The target was a LURP-one-related/scramblase family protein from Actinocorallia.

Target sequence: MRYRVQDKAFSMGDDSWIEDEQGRKAFLLDGKLLRVSQTYELKDGTGEVLLVIRKKVVALRETMVVERDGGAVAKVHEKVKIVRERFCVDLKGGEEWTATGDFLGKEYEVDRDSDGVRVALVSRKWLRLRDVYTVNVSEGFDVPLVLAVAVAVDALARAGRDR

Starting minibinder sequence: GPDTPEDRAEADRLQAAVIARLDALAPRPTDEVNEILDEFLEFDEFKAGDVSARERIAAYREFLERLARQ

Predicted complex (target, then binder):
Amino acid sequence: MRYRVQDKAFSMGDDSWIEDEQGRKAFLLDGKLLRVSQTYELKDGTGEVLLVIRKKVVALRETMVVERDGGAVAKVHEKVKIVRERFCVDLKGGEEWTATGDFLGKEYEVDRDSDGVRVALVSRKWLRLRDVYTVNVSEGFDVPLVLAVAVAVDALARAGRDR
Amino acid sequence: GPDTPEDRAEADRLQAAVIARLDALAPRPTDEVNEILDEFLEFDEFKAGDVSARERIAAYREFLERLARQ
């Protein structure tokens, strides 16, 4: 399923809707806590919080932690010792995904490490709008979680640009 | 035994100590320090909430012992 995500990193405290293929408002990405605690909230259409996406820094390593019901379910961090930028996604339970491609250009893929199954494809080439990108979530994957991972990757990629 | 406020406070203190040691070593980490960091983050993010305070204490003490050899 394809979701349109707004590419507006500059809006502190702003909300943005994530739309499905029919243009319906499927999720709300709430950035109201971003400047205070470097936190996004991903909400459903009724405003109920589905996931929390928070930045954590230990030993100069920046990690985005994705939480569900107050517990960490995934973490996203840059893969060290790689010539090209890559992000590792560690899931609770030990499953790992790798994001590879052009993150600031919004042209990248997320694949499961164990078997290479495509988790998501992120692209601008399906949209002419400069401020949106598409996240194509493969069937059988947790849509809110994959969208939260895409948000986390974008946050880390933007932070790396500014260093 | 049950989780006491004292055990939770000690676990929190040791967690902060592990983070402080890792932060001090971060500018020039060895491969061993990076391995300890990876294991610490796995425990602290995914497992620490599912175990007792005494188990947290034991784990953080082991991380500190390994870091002391660095």

Nothing was measured in a laboratory; every structure and outcome described here was a computational prediction.

## Trial 1: Leu37 and Leu41

Leu37Met and Leu41Phe, both in the binder's second helix, were together predicted to weaken binding greatly. Both leucines had rested against the target's Val58, with Leu37 also reaching Ala59 and Arg61. The variant could not be placed reliably on the target, so keeping these side chains hydrophobic was evidently not enough.

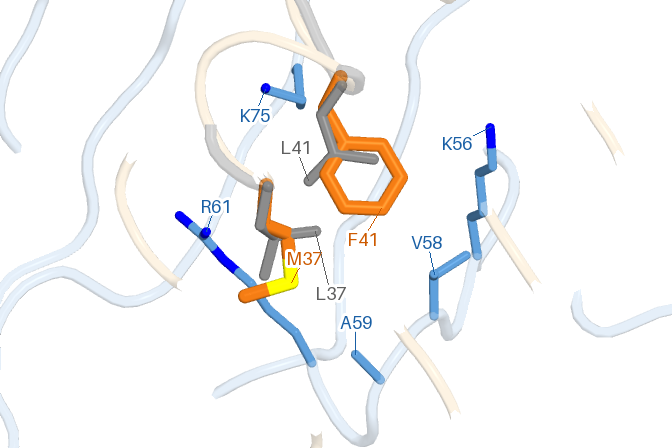
Leu37Met and Leu41Phe, with old side chains in gray, new ones in orange, and target Lys56, Val58, Ala59, Arg61 and Lys75 in blue. In every panel, a dashed line is a polar contact in that particular model; the text counts only contacts that most of the models share.

## Trial 2: Asn34 and Glu42

With Asn34Asp and Glu42Asn in the second helix, the binder was predicted to bind better than the starting design. Glu42 had only grazed target Lys75, whereas Asn42 lay against it and formed a hydrogen bond. The binder's Leu41 also gained contact with target Lys56 and Lys75. Asp34 remained at the fringe of target Arg61, although its negative charge may have suited that neighbor. Both substitutions were carried forward, their separate contributions unknown.

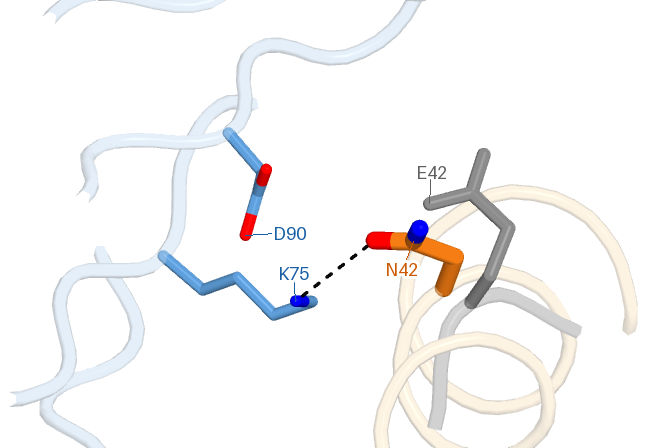
Glu42Asn beside target Lys75 and Asp90.

## Trial 3: Arg28 and Asn42

Arg28Asn with Asn42Leu was expected to give a much weaker binder than the best design so far. Arg28, in the binder's loop, had made no lasting contact with the target. Leucine could not supply Asn42's hydrogen bond to target Lys75, a plausible cost, but no dependable complex emerged to confirm it.

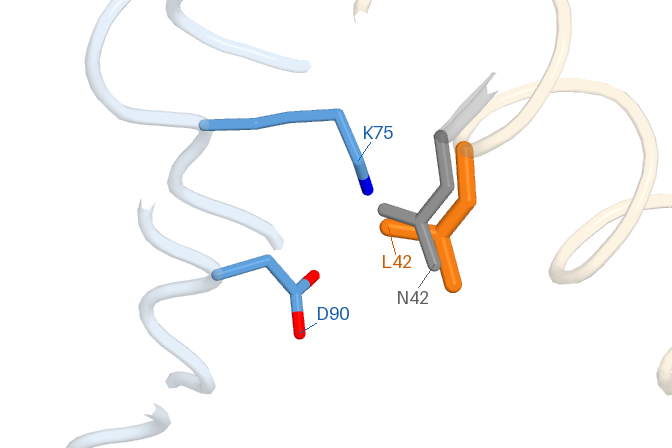
Asn42Leu with target Lys75 and Asp90.

## Trial 4: Leu22

Leu22Ile, in the first helix, was predicted to diminish binding. Leucine had touched target Val58; isoleucine met Ala59 instead. The binder's Ala26 also lost target Leu60, and its Phe46 lost target Lys75. Moving the side chain's branch nearer the backbone apparently disturbed the fit of both helices.

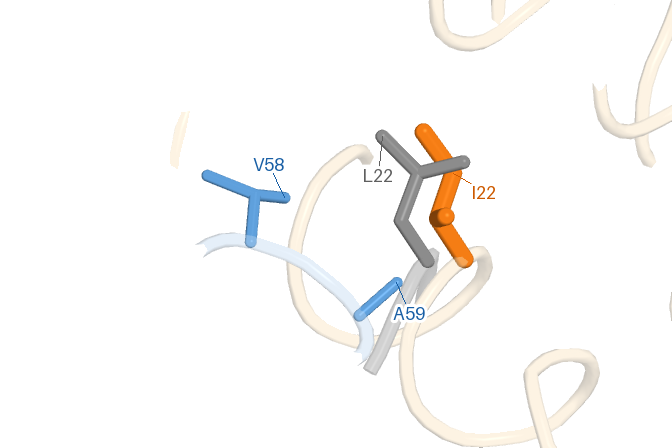
Leu22Ile near target Val58 and Ala59.

## Trial 5: Leu22 and Leu41

The combination of Leu22Met and Leu41Phe was predicted to be strongly deleterious. The leucines had converged on target Val58 from different helices, and without them no convincing binding arrangement was found. Phe41 had also featured in Trial 1, suggesting that its ring fitted poorly, though it was never tested alone.

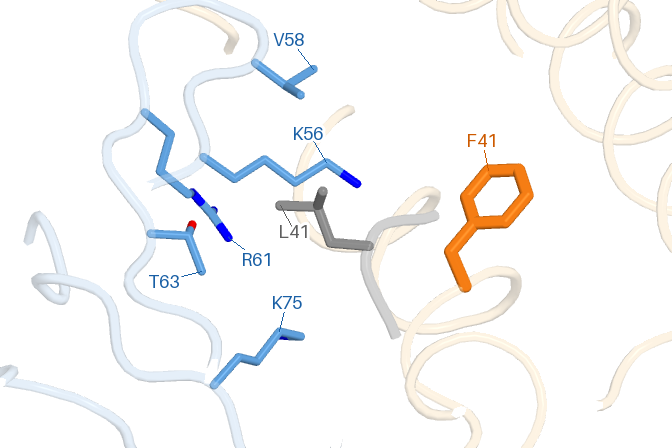
Leu41Phe, overlaid on the earlier design's pose, among target Lys56, Val58, Arg61, Thr63 and Lys75.

## Trial 6: Asn42

Asn42Phe alone yielded a design predicted to bind far worse, with its position on the target uncertain. A small amide that had hydrogen-bonded to target Lys75 gave way to a bulky ring. Lost polarity, added size or both could have been responsible.

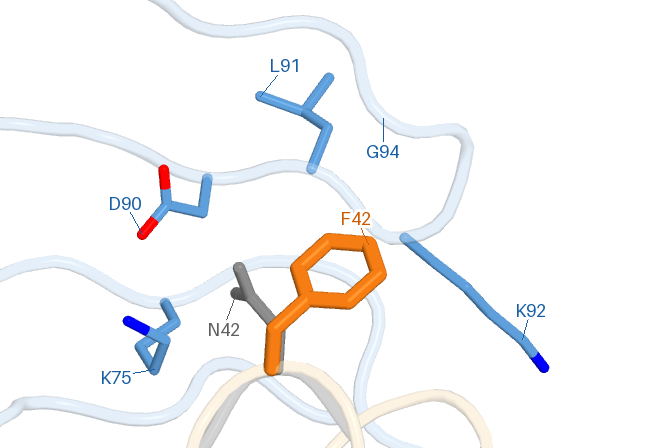
Asn42Phe with target Lys75, Asp90, Leu91, Lys92 and Gly94.

## Trial 7: Asn42 and Phe46

Asn42Arg and Phe46Met were predicted to weaken binding severely. Phe46, in the second helix, had covered a broad target patch comprising Ala72 through Lys75 and Asp90 through Lys92. Flexible methionine may have filled it less well, and arginine would have brought positive charge near target Lys75. Without a trustworthy complex, both explanations remained conjecture.

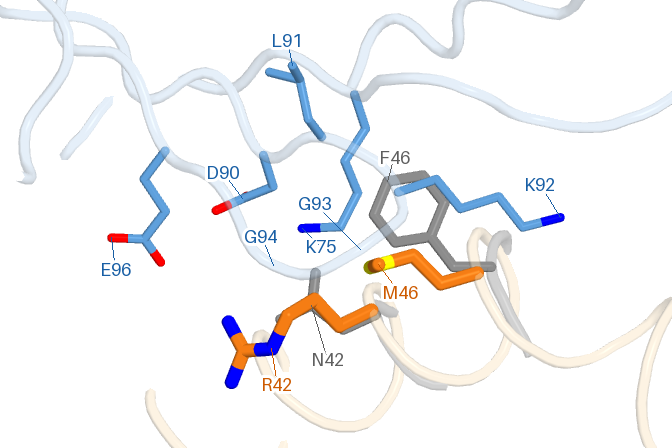
Phe46Met and Asn42Arg, overlaid on the earlier design's pose, near target Lys75, Asp90, Leu91 and Lys92.

## Trial 8: Asp34 and Asp50

A much weaker binder was expected from Asp34Ser with Asp50Tyr. Asp50 had formed a salt bridge with target Lys92, while Asp34 had skirted target Arg61. The variant found no well-defined position, perhaps because it had shed negative charge facing a surface rich in basic residues.

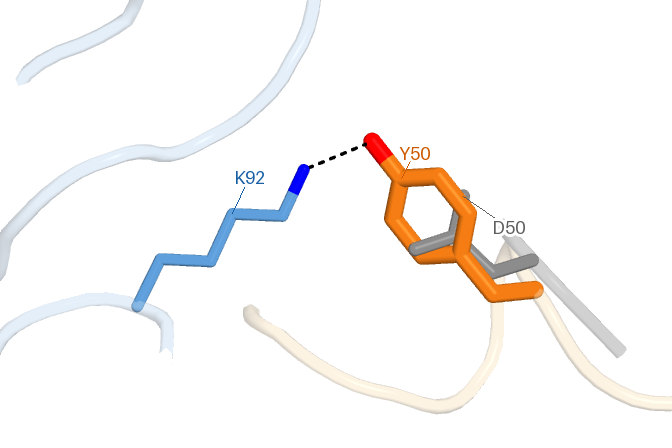
Asp50Tyr beside target Lys92.

## Trial 9: Leu37

Leu37Thr was predicted to be roughly neutral. The smaller threonine kept contact with target Arg61 but gave up Val58 and Ala59, and the binder's Leu22 and Leu41 lost some packing. New polar interactions may have compensated: a backbone hydrogen bond joined binder Asp34 to target Arg61, and a salt bridge joined binder Glu45 to target Lys75. The best design so far retained Leu37.

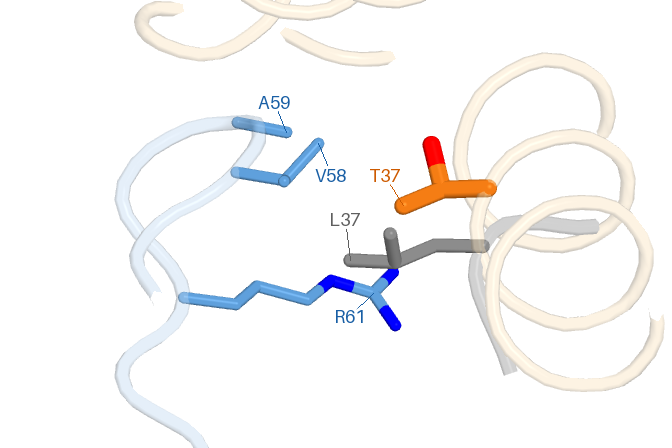
Leu37Thr with target Val58, Ala59 and Arg61.

## Trial 10: Leu37 and Asn42

The variant carrying Leu37Ile and Asn42Ser was predicted to bind worse. Ile37 no longer reached target Val58, nor did the binder's Ile19 and Leu22, and the short Ser42 lost the hydrogen bond to target Lys75. Because Thr37 had surrendered Val58 without a net penalty, the missing hydrogen bond was a reasonable, though unproven, suspect.

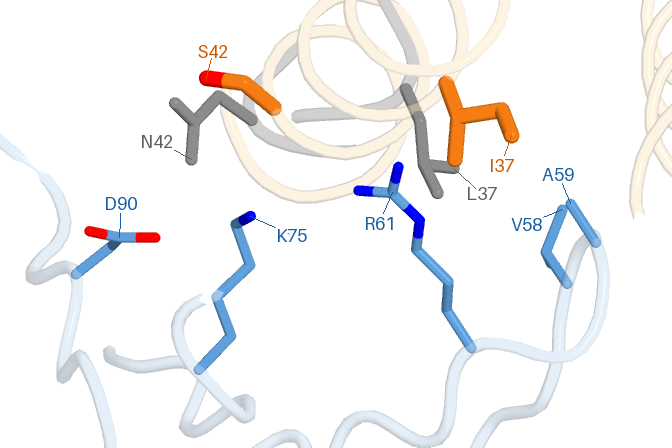
Leu37Ile and Asn42Ser with target Val58, Ala59, Arg61, Lys75 and Asp90.

## Trial 11: Asn42 and Phe46

Asn42Glu together with Phe46Trp was predicted to diminish binding sharply, and no reliable complex was obtained. The first substitution removed the amide bonded to target Lys75, but the starting design had docked with glutamate there. Suspicion therefore fell more on tryptophan, which may have been too large for the patch that Phe46 occupied.

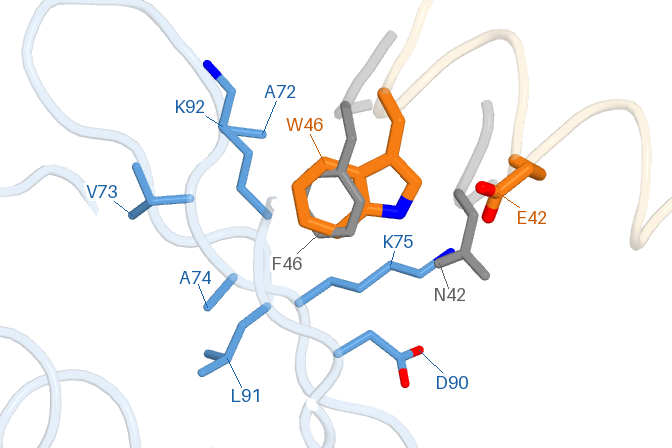
Phe46Trp and Asn42Glu with target Ala72 through Lys75 and Asp90 through Lys92.

## Trial 12: Leu41 and Asp44

Leu41Ile and Asp44Ile, a turn apart in the second helix, were predicted to be deleterious. Both positions let go of target Lys56: Ile41 touched only Val58 and Lys75, while Ile44 offered no steady contact in place of aspartate's salt bridge. The binder's Ile19 and Leu22 also separated from target Val58, so the cost may have been spread across the interface.

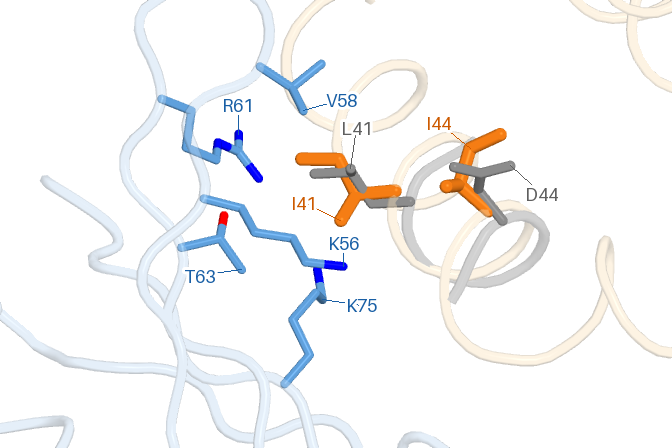
Leu41Ile and Asp44Ile near target Lys56, Val58, Arg61, Thr63 and Lys75.

## Trial 13: Asp38 and Lys47

Asp38Gln and Lys47Tyr, both in the second helix, were predicted to boost binding. Position 38 exchanged a salt bridge with target Arg61 for hydrogen bonds to Lys75 and His77, also resting against the histidine. Where Lys47 had been unengaged, Tyr47 lay against target Lys92 and hydrogen-bonded to the backbone of Gly93. Glutamine's longer reach and tyrosine's hydroxyl-bearing ring may each have helped, outweighing some lost packing at target Val58. This became the best design so far.

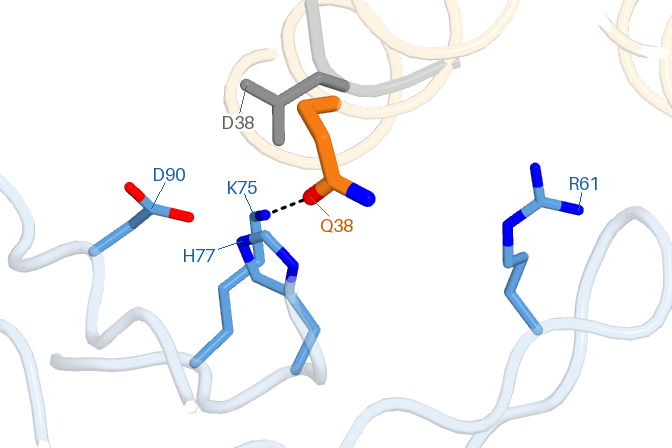
Asp38Gln among target Arg61, Lys75, His77 and Asp90.

## Trial 14: Asp23 and Thr30

Asp23Glu in the first helix and Thr30Gly in the loop were expected to make a far weaker binder. Glu23 touched target Ala59 but lacked aspartate's hydrogen bond to its backbone, and the binder's Leu22 and Ala26 lost their hold on target Val58 through Leu60. Gly30 scarcely met target Val80. The longer acid may have spoiled the bonding geometry, or glycine may have loosened the loop.

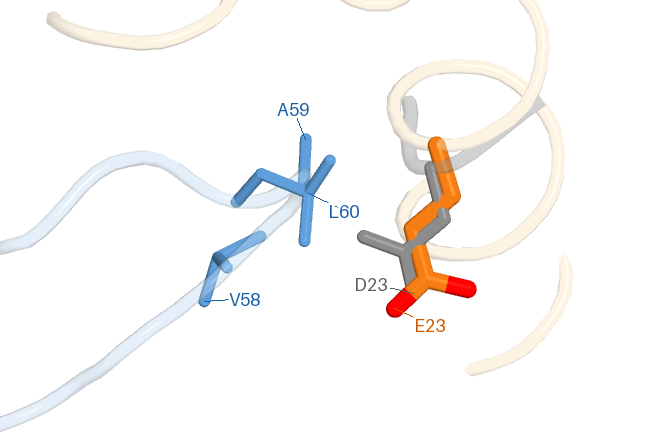
Asp23Glu beside target Val58, Ala59 and Leu60.

## Trial 15: Ile19 and Asp34

Ile19Glu with Asp34Asn was predicted to weaken binding markedly. Ile19 had only brushed target Val58, whereas Glu19 packed against it and formed a salt bridge with Lys56. Asn34, however, made just a hydrogen bond to target Arg61, where aspartate had provided a salt bridge and touched Val80. That lost charge may have mattered, but the contacts did not explain so large a decline.

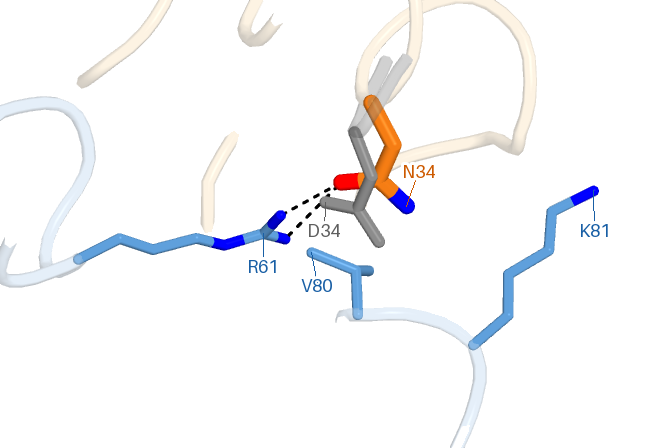
Asp34Asn with target Arg61, Val80 and Lys81.

## Trial 16: Ala26

On its own, Ala26Lys was predicted to be highly deleterious. This first-helix alanine had nestled against Ala59 and Leu60 in a target loop. A long, charged side chain probably suited that close, nonpolar contact poorly, although the variant's placement was too uncertain to show how.

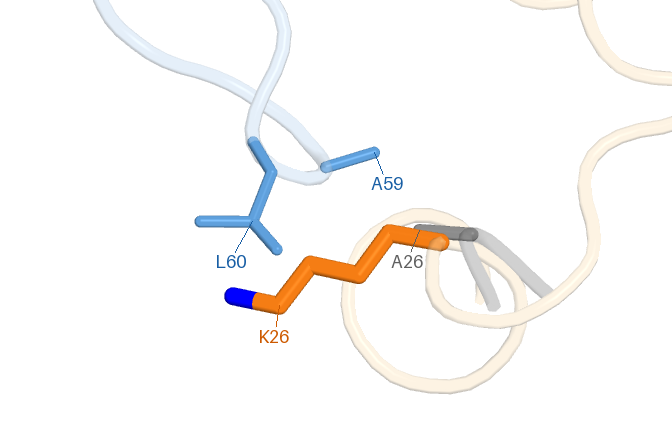
Ala26Lys near target Ala59 and Leu60.

## Trial 17: Ala26 and Tyr47

With Ala26Phe and Tyr47Leu, the design was predicted to bind much worse. Phe26 kept target Ala59 but met Arg61 in place of Leu60. Leu47 preserved neither tyrosine's packing against target Lys92 nor its hydrogen bond to Gly93. Either change could have been costly, and the result was consistent with a preference for a small residue at position 26.

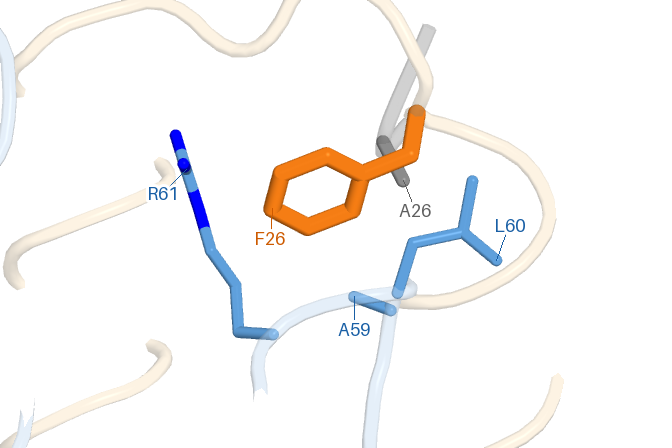
Ala26Phe with target Ala59, Leu60 and Arg61.

## Trial 18: Glu45

Glu45Leu, in the second helix, was predicted to strengthen binding. Glutamate had formed salt bridges with target Arg54 and Lys56, but had also lain against nonpolar Val65 and close to the like-charged Glu67. Leucine packed against target Lys56, Val65 and Lys75. Relief of repulsion and a better match to the valine and the lysines' hydrocarbon stems probably outweighed the lost salt bridges, including that of binder Asp44 to target Lys56. The substitution was kept.

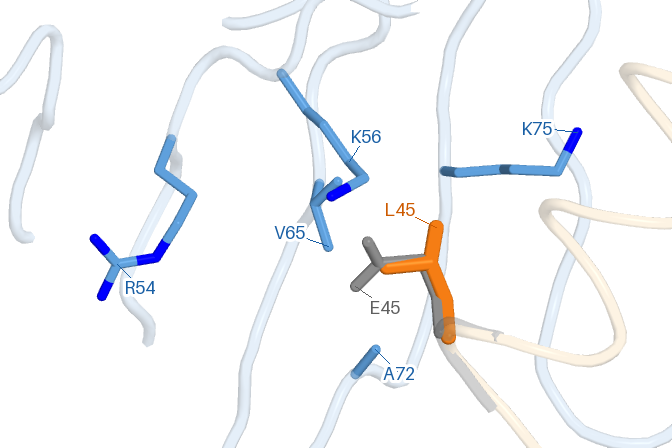
Glu45Leu among target Arg54, Lys56, Val65, Ala72 and Lys75.

## Trial 19: Ile19 and Leu22

Ile19Met and Leu22Glu were predicted to diminish binding greatly. Position 19 stayed marginal to target Val58, while Glu22 abandoned that valine and hardly reached Leu60. The binder's Asp23 and Ala26 also lost their contacts with the target loop. Placing a charge at a hydrophobic contact may have dislodged this part of the first helix.

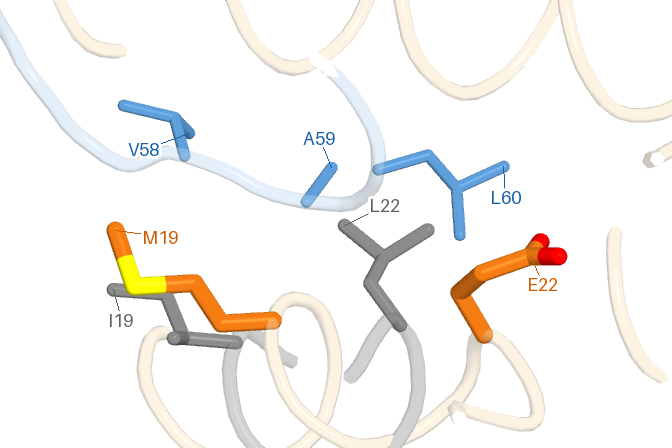
Leu22Glu and Ile19Met near target Val58, Ala59 and Leu60.

## The final design

The best design overall came from Trial 18 and was predicted to bind far better than the start. It carried Asn34Asp, Asp38Gln, Glu42Asn, Glu45Leu and Lys47Tyr.

Final sequence: GPDTPEDRAEADRLQAAVIARLDALAPRPTDEVDEILQEFLNFDLFYAGDVSARERIAAYREFLERLARQ

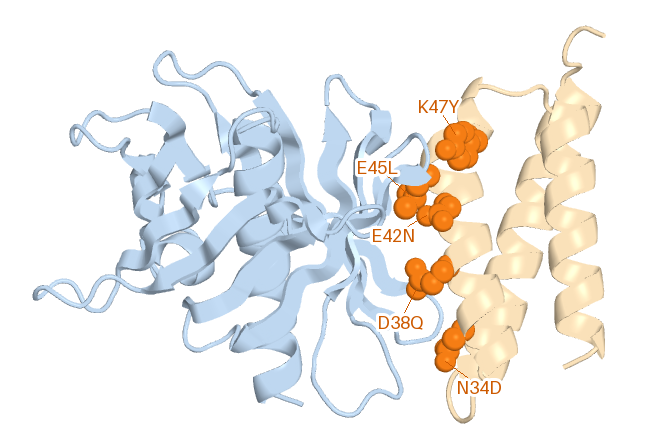
The whole final complex, with the target in pale blue, the binder in pale orange and side chains that differ from the start as orange spheres.

## What the predictions favored

In the binder's first helix, the predictions favored a close fit to target Val58 through Leu60: leucine at 22, aspartate at 23 for the backbone hydrogen bond, and a small alanine at 26.

In the second helix, they favored nonpolar packing bordered by polar partners. Leu37 met target Val58, Ala59 and Arg61, although threonine was tolerated. Leu41 and Leu45 lay against target Lys56 and Lys75, with Leu45 also covering Val65, while Phe46 spanned the patch around target Ala74 and Leu91. The amides Gln38 and Asn42 hydrogen-bonded to target Lys75, Gln38 also to His77, and Tyr47 reached the backbone of target Gly93. Acids complemented the surrounding positive charges: Asp31 paired with target Lys81, Asp34 with Arg61 and Lys81, and Asp50 with Lys92.

The clearest things to avoid, each isolated by a single substitution, were isoleucine at 22, lysine at 26, phenylalanine at 42, and glutamate at 45 near target Glu67. Paired substitutions argued more tentatively against an aromatic ring at 41, replacing Phe46, or removing the charges at 34 and 50.